# Shaping a minibinder for a TAP-like protein

The binder covers a largely helical surface of a TAP-like protein from Pseudomonadota, with nonpolar side chains bordered by arginines. Nothing here was made or assayed, so every structure and binding outcome is a computed prediction.

Target sequence: MPVALDEGEALAGIGWGQDNPAYRQVFSSTFLPSATFDELQWFNEFQRRTTSPENAVRFLSAFGDIDVRHRLALVHVPTLVIHSQRDGRIPIDSARKIAAAIPDAQFMSLESDGHLLLGREPAAREFVEAVRRFVAS

Starting binder, 87 residues: EEFDIKEEAKKNAKEFAKFMGIYDEDDDDIVVVVEDDDDDDVVYVGVYIYDDDDDDEVSVLPRMRATKDGDFFPDPDETPVVEKKRN

Each step applies substitutions to the working design, the best binder so far.

## Step 1: F16->E and F73->Y

What happens with an acid in the binder's first helix and a tyrosine in its fifth strand?

Result: The pair comes out behind in the prediction. Binder F16 lay against target F46 and L116, and binder F73 against target N55. The variant cannot be placed reliably. A charge may suit that oily patch poorly, but neither substitution is isolated.

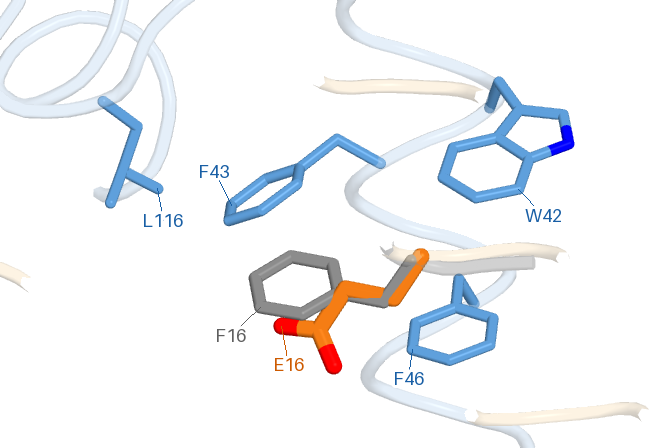
F16->E near target W42, F43, F46 and L116, with the old side chain gray, the new orange and the target blue. These views use one predicted model apiece and draw its polar contacts as dashes; the discussion ignores those that don't recur across predictions.

## Step 2: D75->N

Does neutralizing a loop aspartate matter?

Result: The prediction comes out about level, and the working design stays. Neither side chain keeps in contact with the target.

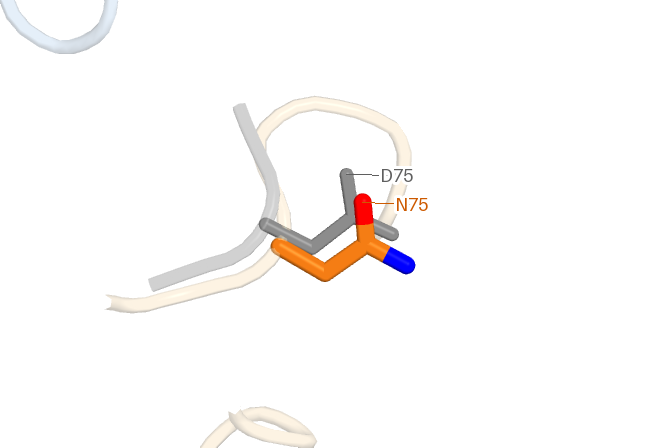
D75->N, with no target residue near enough to draw.

## Step 3: V42->R

What does a positive charge in the second strand do?

Result: Predicted binding is essentially unchanged, so valine stays. Binder position 42 has no lasting target contact with either residue.

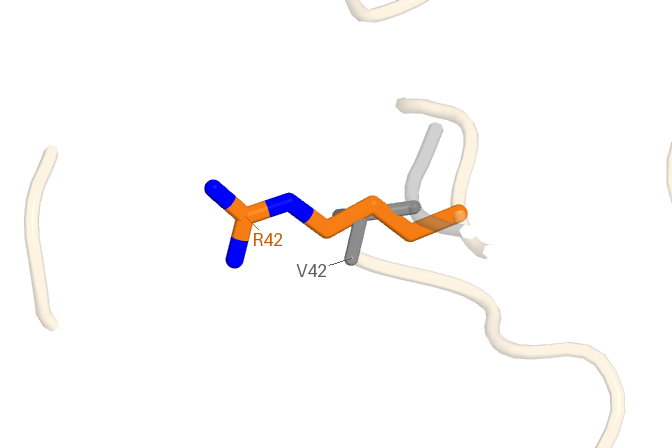
V42->R, with no target residue in range.

## Step 4: M20->Q and V58->A

How do a polar helix residue and a smaller strand residue fare?

Result: Together they come out ahead in the prediction and enter the working design. Binder Q20 keeps methionine's packing on target L116 and L117, and its amide adds a hydrogen bond to the L117 backbone. Binder A58 only grazes target V131, F134 and V135, where valine packed. Binder V81 now meets target T79 and V81, and binder V82 pairs backbones with target L80. The credit cannot be divided.

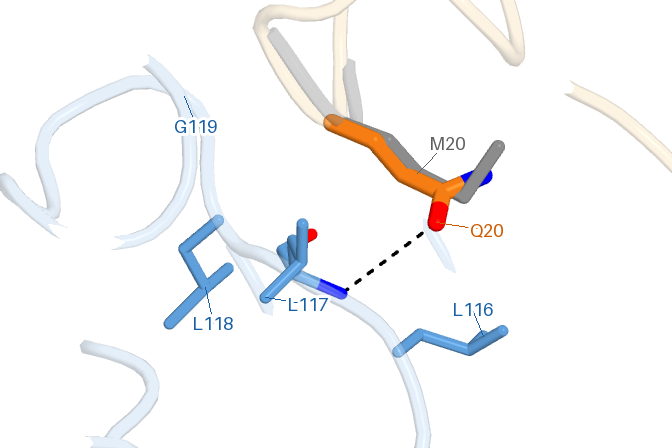
M20->Q beside target L116, L117, L118 and G119.

## Step 5: F16->L and D71->S

What follows from shrinking a helix residue and a strand residue?

Result: This variant comes out behind in the prediction. Binder F16 reached target F43, F46 and L116, while leucine reaches only F46. Binder S71 keeps aspartate's hydrogen bond to target N55 but loses those to S52. Binder Q20 also slips off target L116. Any of these losses could matter.

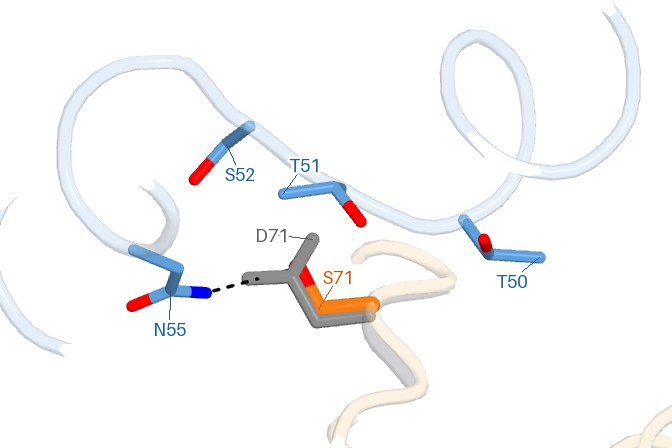
D71->S near target T50, T51, S52 and N55.

## Step 6: D29->I and E57->D

What if a loop acid turns nonpolar and a strand acid shortens?

Result: The prediction puts the pair far behind. Isoleucine cannot form binder D29's salt bridge with target R132, while binder position 57 only brushes target V135 either way. The binder shifts, loosening its V60 and V81 packing. The lost charge pair is a plausible, unproven cause.

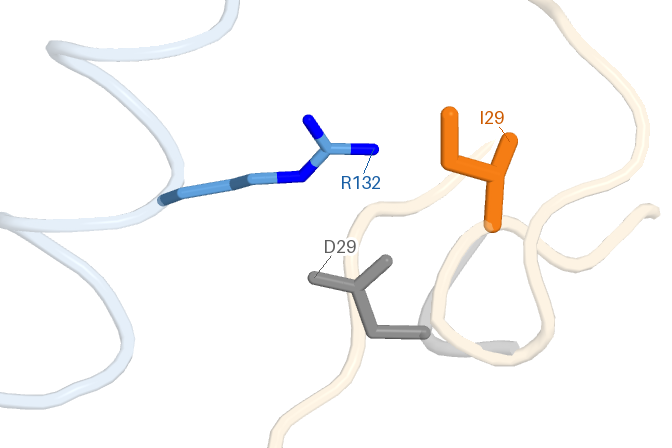
D29->I by target R132, with the old binder overlaid on the new pose.

## Step 7: F19->Q and V60->A

How does the binder respond to a helix glutamine and a strand alanine?

Result: It comes out far behind in the prediction. Binder F19 nestled among target L32, E39, W42, F43 and L118, and binder V60 lay on target F127 and V131. No dependable pose remains, perhaps because both patches lose nonpolar cover.

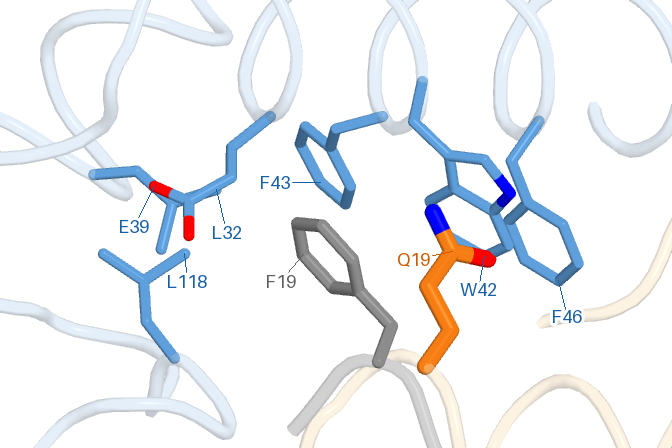
F19->Q, overlaid on the earlier pose, among target L32, W42, F43 and L118.

## Step 8: D75->N and T79->P

What do asparagine and proline do in the same loop?

Result: They come out ahead in the prediction, and both carry forward. Binder T79 skimmed target L72, whereas proline packs on V68 and L72 and may stiffen the loop. Binder D51 and A58 gain contact with target A136 and V135, respectively, though binder V60 leaves target V131. Binder N75 still has no steady contact and was neutral alone, so proline is the likelier contributor.

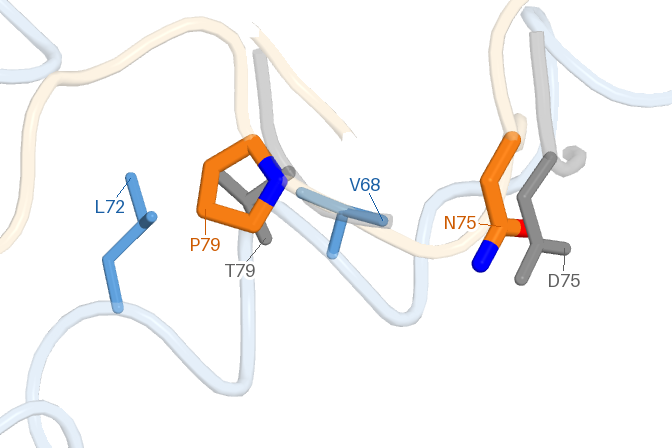
T79->P and D75->N, with target V68 and L72.

## Step 9: F19->W

What does a larger ring do in the first helix?

Result: Tryptophan comes out far behind in the prediction. It keeps phenylalanine's partners, including the backbone hydrogen bond to target G119. Other contacts rearrange, with binder Q20, A58 and P74 leaving target L116, V135 and F59, respectively. The extra bulk may disturb the wider fit.

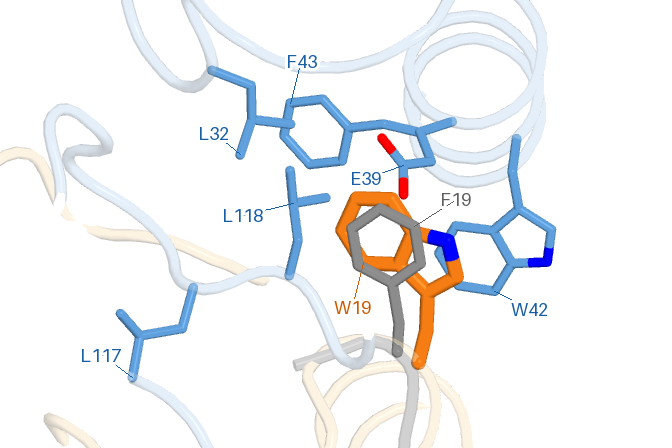
F19->W among target L32, E39, W42, F43 and L118.

## Step 10: D77->V

How does valine fare in place of this loop acid?

Result: In the prediction, it comes out far behind. Aspartate hardly reached target V68, while valine packs on target F63. Binder V60 regains target V131, but binder A58 loses target V135 and binder V81 loses target V81. The new contact may come at the expense of the binder's seating.

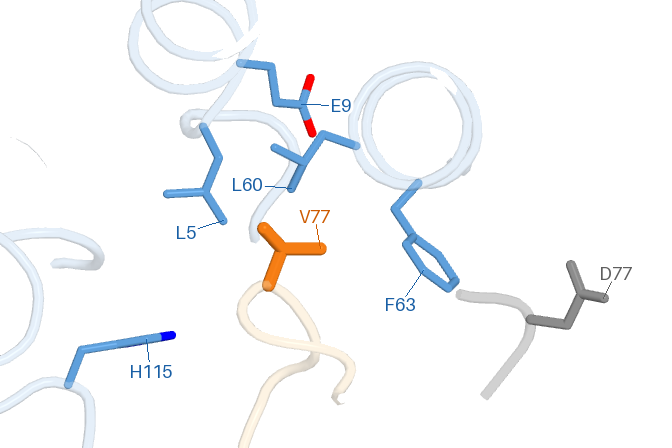
D77->V near target L60, F63 and H115, with the old binder overlaid on the new pose.

## Step 11: E78->T

What about threonine at the next loop position?

Result: It comes out behind in the prediction. Neither residue steadily touches the target, so direct contacts offer no explanation. Farther away, binder D71 loses a hydrogen bond to target S52.

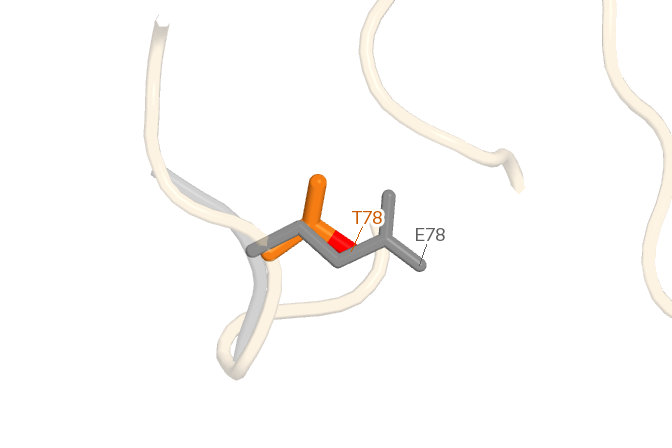
E78->T, with no target residue close enough to show.

## Step 12: I22->V and D77->F

How do a smaller branched residue and an aromatic ring fare in separate loops?

Result: The combination comes out far behind in the prediction. Binder V22 keeps isoleucine's contact with target F127 and adds V128. Binder F77 reaches target F31, L60 and H115, while binder P74 leaves target F59. The loop may be pulled out of place, though neither substitution is isolated.

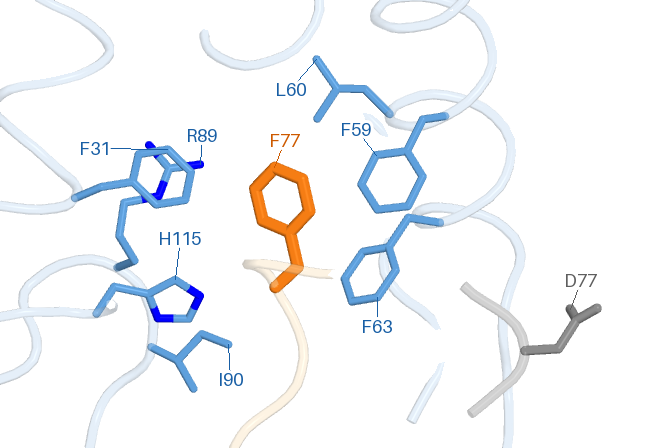
D77->F near target F31, L60 and H115, with the old binder overlaid on the new pose.

## Step 13: F19->M and Q20->Y

What if the helix's aromatic ring moves one position along?

Result: The prediction leaves this variant far behind. Binder F19 filled the pocket by target W42 and F43, and binder Q20 bonded to the target L117 backbone. With no trustworthy pose, the new contacts are unknown.

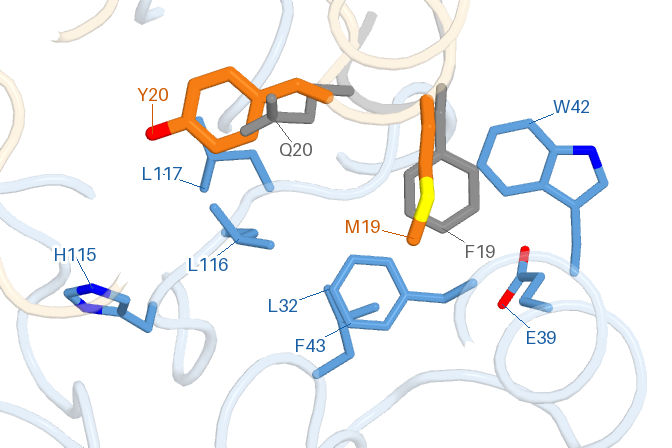
F19->M and Q20->Y near target W42, F43, L116 and L117.

## Step 14: E83->T

What does threonine do in the sixth strand?

Result: It comes out ahead in the prediction and joins the working design. Both side chains rest on target V77. Binder K84 gains a hydrogen bond to target S137, although binder I49 and V82 lose packing on target R132 and L80, respectively. Threonine favors strands and may steady this segment.

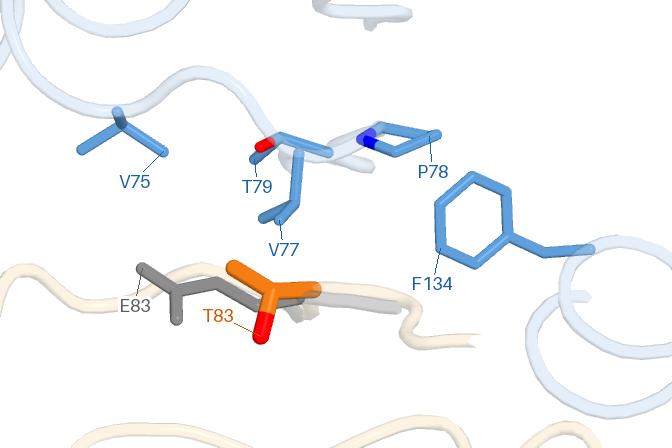
E83->T near target V77, P78, T79 and F134.

## Step 15: I30->W and P76->V

What comes of a first-strand tryptophan and a loop valine?

Result: They come out far behind in the prediction. The old residues made only glancing contact. Binder W30 packs on target V128, and binder V76 reaches target F31, H115 and L116. However, binder P74, P79 and P80 leave target F59, L72 and I98, respectively, suggesting a rearranged loop.

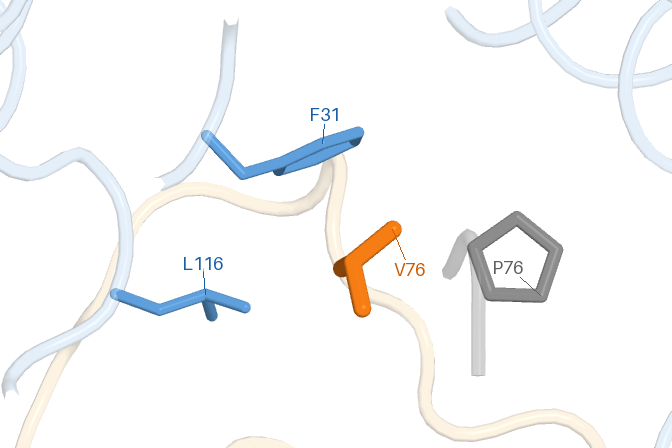
P76->V near target F31 and L116, with the old binder overlaid on the new pose.

## Step 16: D27->K and F72->M

How do a loop charge reversal and a strand methionine fare?

Result: This pair comes out behind in the prediction. Binder K27 forfeits aspartate's salt bridge with the like-charged target R132. Binder M72 keeps the backbone bond to target T50 but loses the ring's packing on F46 and T50. Either could contribute.

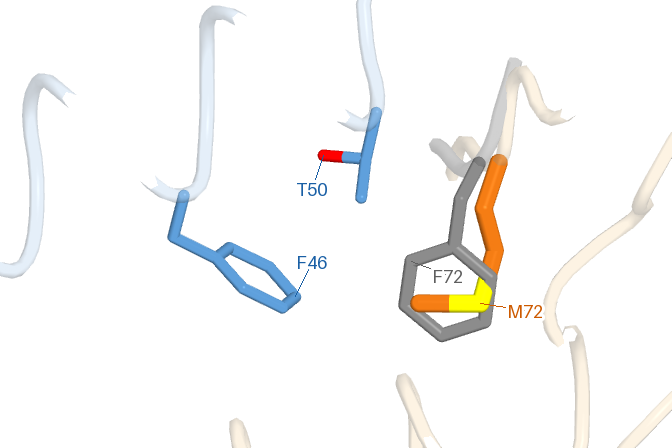
F72->M beside target F46 and T50.

## Step 17: D77->W and P80->F

What happens with two aromatic residues in one loop?

Result: The variant comes out behind in the prediction. Binder W77 reaches target F31, L60, R89 and H115, where aspartate only skimmed R71. Binder F80 trades proline's contact with target I98 for I82, L117 and F127. Binder P74 and P79 lose their packing, again suggesting that new contacts displace existing ones.

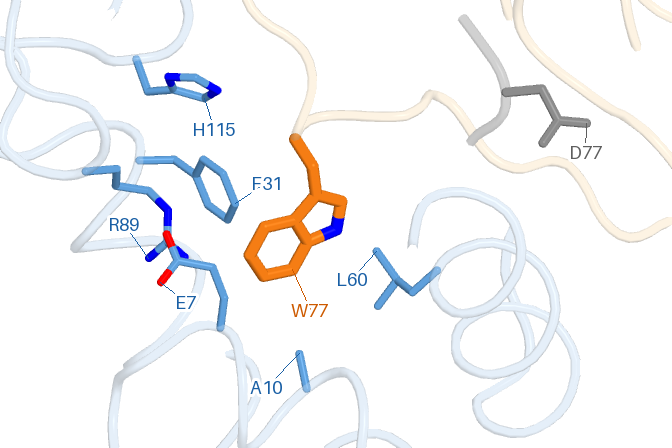
D77->W near target F31, L60, R89 and H115, with the old binder overlaid on the new pose.

## The resulting design

The best design carries M20->Q, V58->A, D75->N, T79->P and E83->T. It comes out far ahead of the start in the prediction, with a confidently modelled interface.

Final binder: EEFDIKEEAKKNAKEFAKFQGIYDEDDDDIVVVVEDDDDDDVVYVGVYIYDDDDDDEASVLPRMRATKDGDFFPNPDEPPVVTKKRN

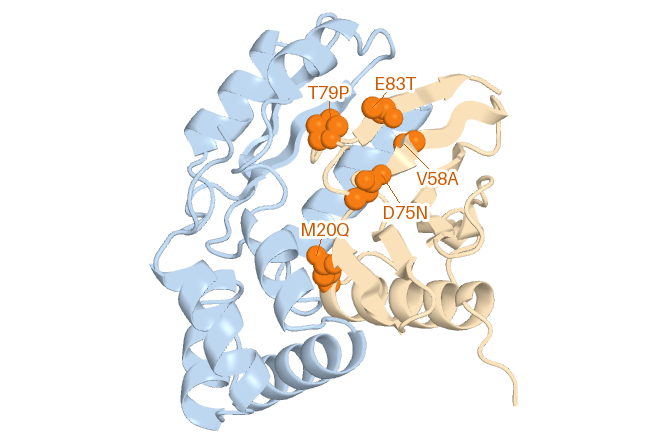
The final complex, with the target pale blue, the binder pale orange and substituted side chains as orange spheres.

## What this target wants

The predictions favor phenylalanine at binder positions 16, 19 and 72, covering the nonpolar patch around target W42, F43 and F46. They favor acids at binder 27 and 29 facing target R132, and aspartate at binder 71 bonding to target S52 and N55. Only position 19 among these was changed alone.

They also favor binder Q20 together with A58, proline at 79 against target L72, and threonine at 83, in the strand that pairs with the target's backbone.

The predictions discourage tryptophan at binder 19, nonpolar residues at 77 and threonine at 78. Variants that replace binder P76 or P80 also fall behind: added contacts need not help when the existing fit is disturbed.